A protein surface that mixes exposed hydrophobic side chains with charged ones poses a double problem: a binder has to cover the greasy parts without stranding a charge away from water. The site considered here, on the bacterial damage-inducible protein DinB, is such a surface, built from helices and loops. The binder is a nanobody. Every structure and binding outcome below is computed, not measured.

Target sequence: MSGRTLFSRMARNNAWANATLLGAVCQLPQAAFDAPRTGFFPSLRLTLGHVWLVDLFYLDALERGGRGRAIFSEETEPETAHALRDLQAAADARLVAYCDRGVPPDATVSVDWRGGPATETVEDVLLHLFQHQVHHRGQAHAMLSGTAVPPPPLDEFFPAFGRAPTAEEYLR

Starting nanobody: QLQLVESGGGLVQAGGSMRLSCAASRNIDLYILGWHRQAPGKQRELVAKILKKTALYADSVKGRFTISRDNTKNTVYLQMNSLKVEDTAVYYCAAEDMIIPETYWGQGTQVTVSS

In silico complex, binder last:
Amino acid sequence: MSGRTLFSRMARNNAWANATLLGAVCQLPQAAFDAPRTGFFPSLRLTLGHVWLVDLFYLDALERGGRGRAIFSEETEPETAHALRDLQAAADARLVAYCDRGVPPDATVSVDWRGGPATETVEDVLLHLFQHQVHHRGQAHAMLSGTAVPPPPLDEFFPAFGRAPTAEEYLR
Amino acid sequence: QLQLVESGGGLVQAGGSMRLSCAASRNIDLYILGWHRQAPGKQRELVAKILKKTALYADSVKGRFTISRDNTKNTVYLQMNSLKVEDTAVYYCAAEDMIIPETYWGQGTQVTVSS
């Protein structure tokens, strides 16, 4: 761990947190995944689906893929929690691989925002992606409190004391 | 930017029905759409919101109001049944961008429920 960049460490935390949360969400019946719930997005499916789609948008920009906002018309959130878990894990692996390449944080990419493309630093895109992920994971985590599946702890990753055993695989 | 224009308000007897419409100037497919209301002397409150096929309602209107959308017409609707005097308010259409944290508001339409 100590030889990795901060972004490489955050990407691994992100992958672990998503696997942990979606592992719990996968225990829900389909009706609970789709159910209307108080929140910014009106269900677990739409909350977590949004996170995945926005991750694809940021990854495309970071990788200079050229799809931009077309991702939002070409991709749609999957129907099931199991499909979403697998898609999110694949996106998280892409992010880890990107961060491990060591692209300079002050390098720039073009982001295809709704108001038009803008030049952004790699650092700012990554920071925003992680902030966006934590923000919406918190919303989904709170929604689990209204279900039969208890929300799992999502913050036991970085300190060695009390680290979740499942985090070990991601720290290598 | 996105413009929203409400219509369909007016005077209605208690127990009656009314349908509000909100025409958007652009595609609404990727917005969280909603209706809010503000009664005299009260704070604006959420009435209903919808994203894709999932709708959420305030407790005070559940079972009486239905939000729906027609993306081909860029229009969101609020069907209001079994209206009560306490439903009297200015009703505002709202669209929340999921990517950029911006909310677009209409000018509002008055709904008055008489006893």

Numbering runs sequentially along each chain and follows no antibody scheme. In the starting model, all three binding loops (CDRs) meet DinB. CDR1 lies against target Phe40, Phe41 and Phe72. CDR2 follows the target loop from Pro36 to Pro42 and reaches Leu46 and Glu77, while CDR3 meets target Phe41, Phe72 and Arg114. Each variant is made from, and compared with, the current lead, which is initially this design.

## Isoleucine 32 and aspartate 97

Mutating isoleucine 32 to phenylalanine and aspartate 97 to glutamate appears, in prediction, highly unfavorable to binding. In the current lead, binder Ile32 rests against target Phe40 and Phe41, and binder Asp97 forms a salt bridge with target Arg114. Both replacements are larger and might crowd their partners, but the variant cannot be placed reliably on DinB, and neither mutation can be blamed alone. Both are dropped.

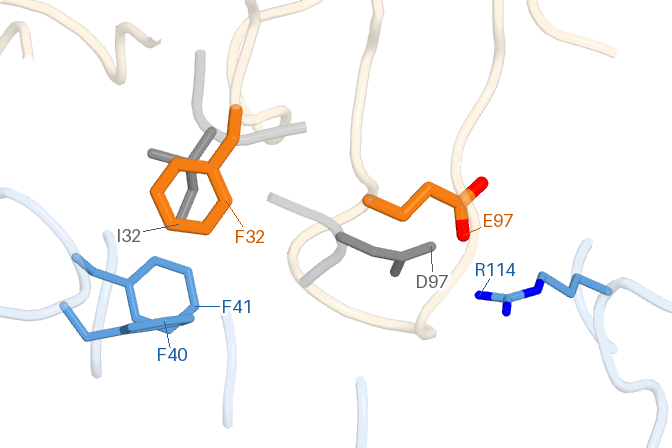
Isoleucine 32 to phenylalanine and aspartate 97 to glutamate, with old side chains gray, new ones orange, and target Phe40, Phe41 and Arg114 blue. The close-ups each come from a single predicted structure, whose polar contacts are dashed; the discussion ignores those that don't recur across predictions.

## Alanine 55 to lysine

With alanine 55 to lysine, predicted binding holds about steady. Either side chain at this CDR2 position only grazes target Pro36. Nearby, binder Thr54 gains contact with target Leu46, and binder Leu56 with Pro36, to no evident benefit. Alanine stays.

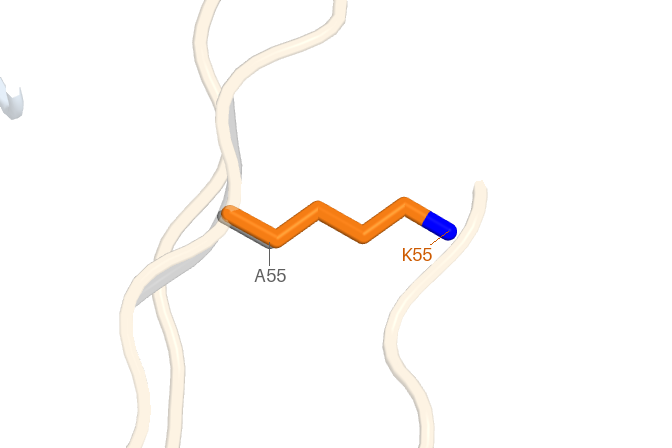
Alanine 55 to lysine, with no target residue near enough to draw.

## Isoleucine 99 to tyrosine

Under isoleucine 99 to tyrosine, the modelled affinity moves upward. Isoleucine at this CDR3 position meets only target Phe72, whereas tyrosine also reaches His50 and Val54. A broad ring probably covers this largely nonpolar helical surface better than a short, branched chain can. This variant becomes the current lead.

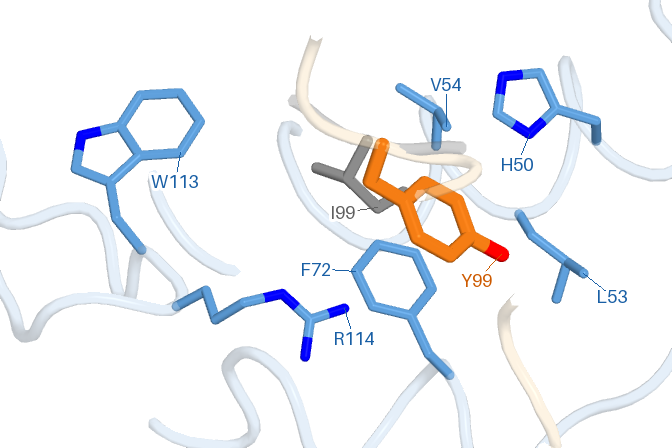
Isoleucine 99 to tyrosine, among target residues including His50, Leu53, Val54 and Phe72.

## Arginine 26 and threonine 54

Modelling arginine 26 to glutamate together with threonine 54 to methionine suggests much poorer binding. Binder Arg26, in CDR1, sits near the like charge of target Arg114, so reversing it looks attractive on paper. Binder Thr54, in CDR2, nestles against target Pro36, Pro42 and Leu46. The variant gives no trustworthy complex, and this pairing cannot separate the two effects. Neither mutation is kept.

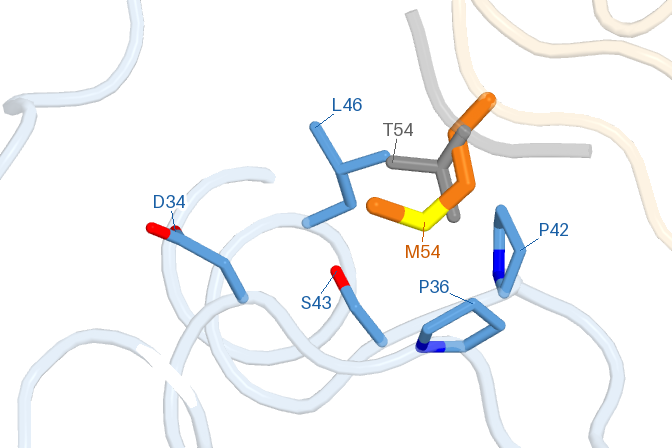
Threonine 54 to methionine, beside target Asp34, Pro36, Pro42, Ser43 and Leu46.

## Aspartate 97 and tyrosine 99

The verdict on aspartate 97 to leucine with tyrosine 99 to phenylalanine is far poorer predicted binding. Binder Phe99 retains the contacts with target His50, Val54 and Phe72. Binder Leu97 still touches target Arg114 but cannot pair with its charge. The lost salt bridge is a plausible cause, although the missing tyrosine hydroxyl may also matter. The current lead stands.

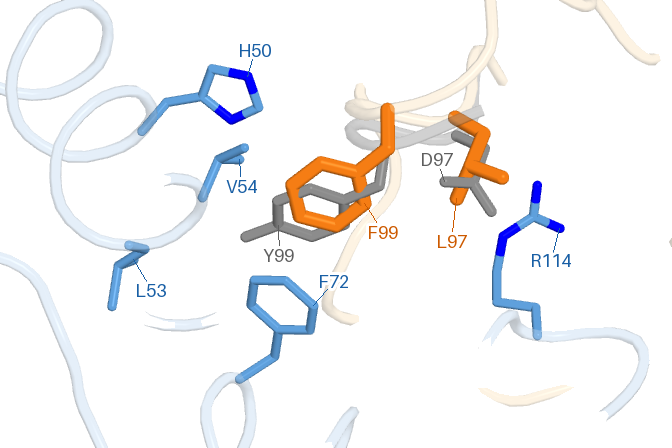
Aspartate 97 to leucine and tyrosine 99 to phenylalanine, with target His50, Val54, Phe72 and Arg114.

## Methionine 98 to histidine

The model says that methionine 98 to histidine greatly weakens the interface. Binder Met98, in CDR3, lies against target Phe41, and its flexible, sulfur-containing chain is a good partner for an aromatic ring. Histidine is stiffer and more polar, which may explain the loss, though its placement is too uncertain to inspect. Methionine stays.

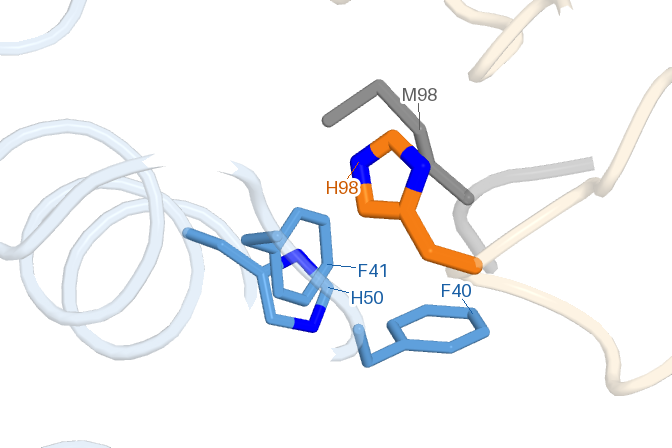
Methionine 98 to histidine, near target Phe40, Phe41 and His50.

## Alanine 55 to methionine

It seems that alanine 55 to methionine is inconsequential for predicted binding. Like lysine, methionine merely brushes target Pro36, which suggests that extra length here finds little to engage. The mutation is not carried forward.

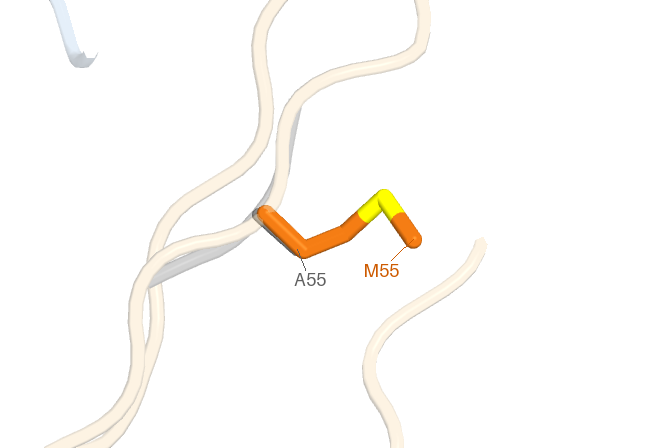
Alanine 55 to methionine, with no target residue within drawing range.

## Aspartate 29 and leucine 51

With aspartate 29 to lysine and leucine 51 to alanine, computed binding improves over the current lead. In CDR1, Asp29 has no consistent partner, and Lys29 only skims target Ser73. In CDR2, Leu51 contacts target Phe41, Pro42 and Leu46, while Ala51 keeps just Pro42.

These contacts do not explain the gain. Relief of crowding and the change in charge are both possible, and neither mutation is tested alone. The pair passes into the current lead.

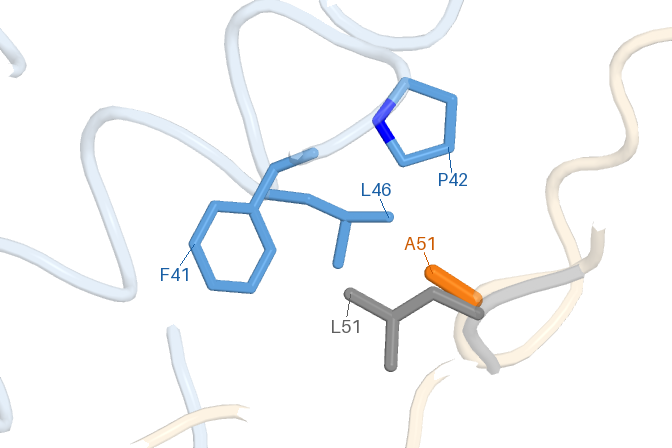
Leucine 51 to alanine, beside target Phe41, Pro42 and Leu46.

## Methionine 98 to glutamate

Under methionine 98 to glutamate, the expected affinity falls steeply, and no dependable bound structure emerges. A carboxylate is costly to remove from water, and target Phe41, methionine's partner, offers no countercharge. As with histidine, polarity seems poorly suited here. The current lead is unchanged.

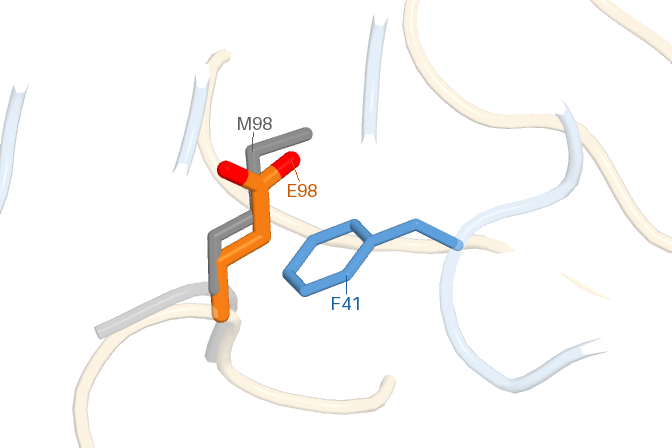
Methionine 98 to glutamate, next to target Phe41.

## Threonine 54 to methionine

Modelling threonine 54 to methionine alone suggests much poorer binding. Binder Thr54 now touches target Pro36 and Pro42. Methionine adds target Asp34, Ser43 and Leu46, while binder Leu56 loses its contact with Pro36. More contact need not mean a better fit, since the longer chain may wedge CDR2 away from the target loop.

Threonine stays. This mutation could also account for the earlier loss alongside binder Glu26, whose own effect remains unknown.

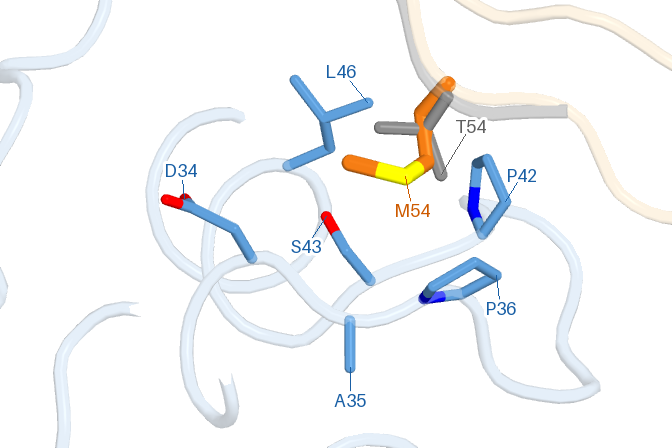
Threonine 54 to methionine, among target residues including Asp34, Pro36, Pro42, Ser43 and Leu46.

## Methionine 98 to threonine

The upshot of methionine 98 to threonine is far weaker predicted binding. Threonine still touches target Phe41, so the contacts alone do not explain the drop. Together with histidine and glutamate, it suggests that the position needs both reach and nonpolar character. Methionine is retained.

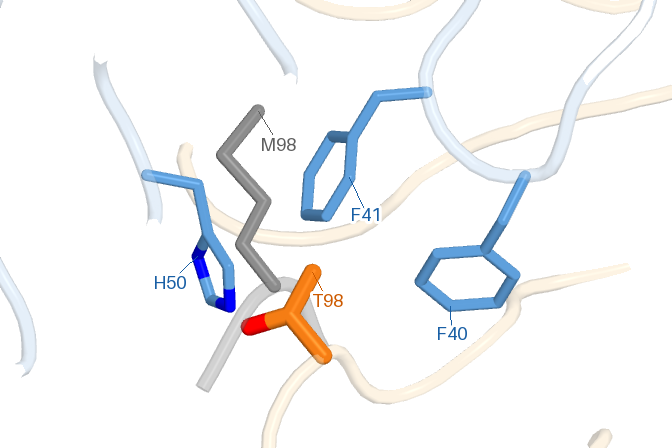
Methionine 98 to threonine, with target Phe40, Phe41 and His50.

## Lysine 52 to serine

According to the model, lysine 52 to serine severely weakens the interface. Binder Lys52, in CDR2, leans on target Leu46 and Glu77, hydrogen-bonds to Thr76 and forms a salt bridge with Glu77. The variant has no reliable binding geometry, but a short, neutral serine presumably replaces neither lysine's hydrocarbon stem nor its charged tip. Lysine stays.

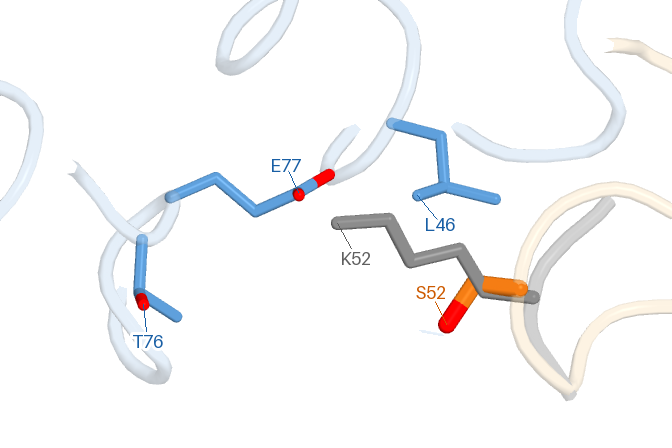
Lysine 52 to serine, near target Leu46, Thr76 and Glu77.

## Alanine 51 and threonine 54

Placed in the current lead, alanine 51 to tryptophan and threonine 54 to isoleucine seem strongly unfavorable to modelled binding. Both original residues sit against target Pro42, and binder Thr54 also meets Pro36. Added bulk may overfill this region, but the predicted complex is too uncertain to show it, and the two effects cannot be separated. Both mutations are discarded.

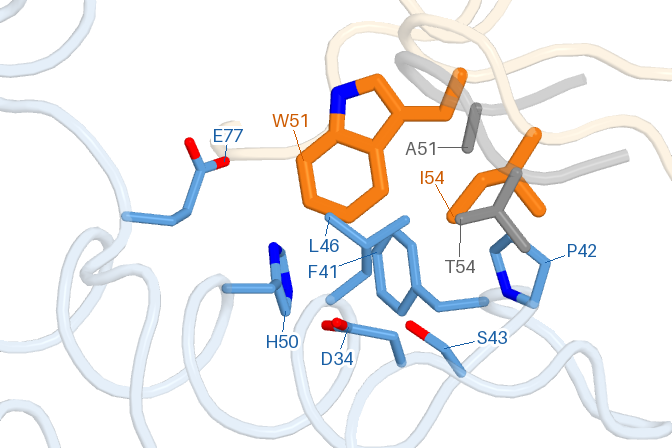
Alanine 51 to tryptophan and threonine 54 to isoleucine, among target residues including Phe41, Pro42 and Leu46.

## Tyrosine 99 to glycine

With tyrosine 99 to glycine, predicted binding deteriorates sharply. Contact with target Val54 and Phe72 disappears, leaving only a glancing approach to His50. This supports the inference that the ring supplies useful packing, though glycine may also loosen CDR3. Tyrosine is kept.

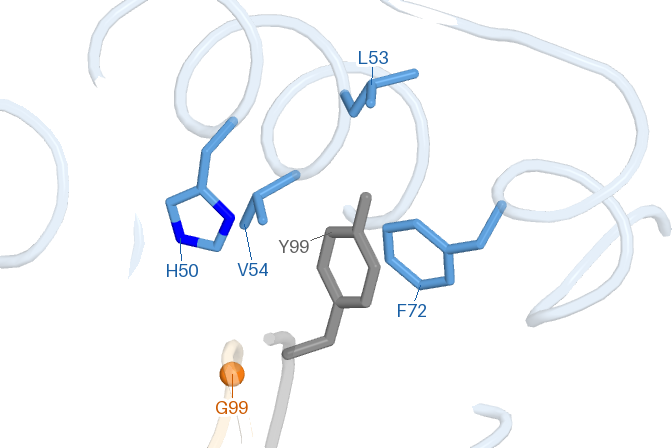
Tyrosine 99 to glycine, with target His50, Leu53, Val54 and Phe72.

## Isoleucine 100 to phenylalanine

Under isoleucine 100 to phenylalanine, the computed affinity rises. Binder Ile100, in CDR3, meets only target Arg114. Phenylalanine keeps that contact and adds target Phe57, Arg69, Phe72 and Trp113. A ring can lie against both aromatic side chains and the flat guanidinium groups of arginines, which probably suits it to this patch. The mutation is carried forward.

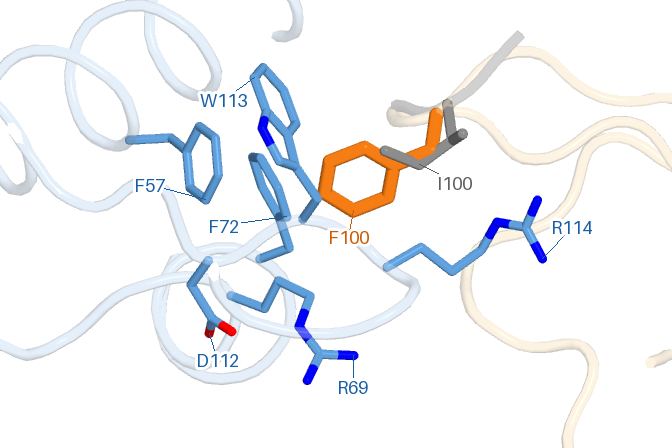
Isoleucine 100 to phenylalanine, among target Phe57, Arg69, Phe72, Asp112, Trp113 and Arg114.

## What the site asks of a binder

The best design of the series carries Lys29, Ala51, Tyr99 and Phe100. It is predicted to bind far better than the start, with a confidently modelled interface.

Its sequence: QLQLVESGGGLVQAGGSMRLSCAASRNIKLYILGWHRQAPGKQRELVAKIAKKTALYADSVKGRFTISRDNTKNTVYLQMNSLKVEDTAVYYCAAEDMYFPETYWGQGTQVTVSS

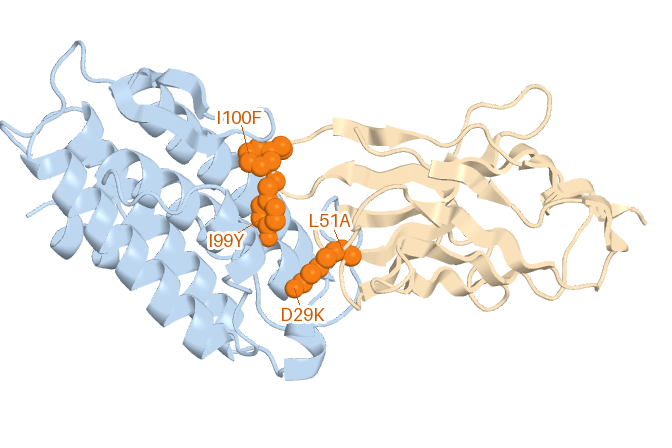
The whole complex, with DinB pale blue, the nanobody pale orange, and side chains that differ from the start as orange spheres.

In CDR3, the predictions favor a run of large, mostly hydrophobic side chains. Binder Met98 lies on target Phe41, with a backbone hydrogen bond to His50. Binder Tyr99 covers target His50, Leu53, Val54 and Phe72, and binder Phe100 occupies the neighboring patch of rings and arginines. An acidic partner for target Arg114 also seems useful, although in the best design that salt bridge comes from binder Glu102 instead of Asp97.

In CDR2, the predictions favor a long, positive Lys52 facing target Glu77, and compact side chains near target Pro42: threonine at binder position 54 and, less certainly, alanine at 51. Binder Lys49 hydrogen-bonds to the backbone of target Gly39 and Phe40, and binder Ile32 in CDR1 covers Phe40 and Phe41, though neither is tested alone. Binder position 55 is indifferent to the replacements tried.

The changes to avoid, on these predictions, are shorter or more polar residues at binder position 98, removal of the ring at 99, a short neutral residue at 52, and extra bulk at 54.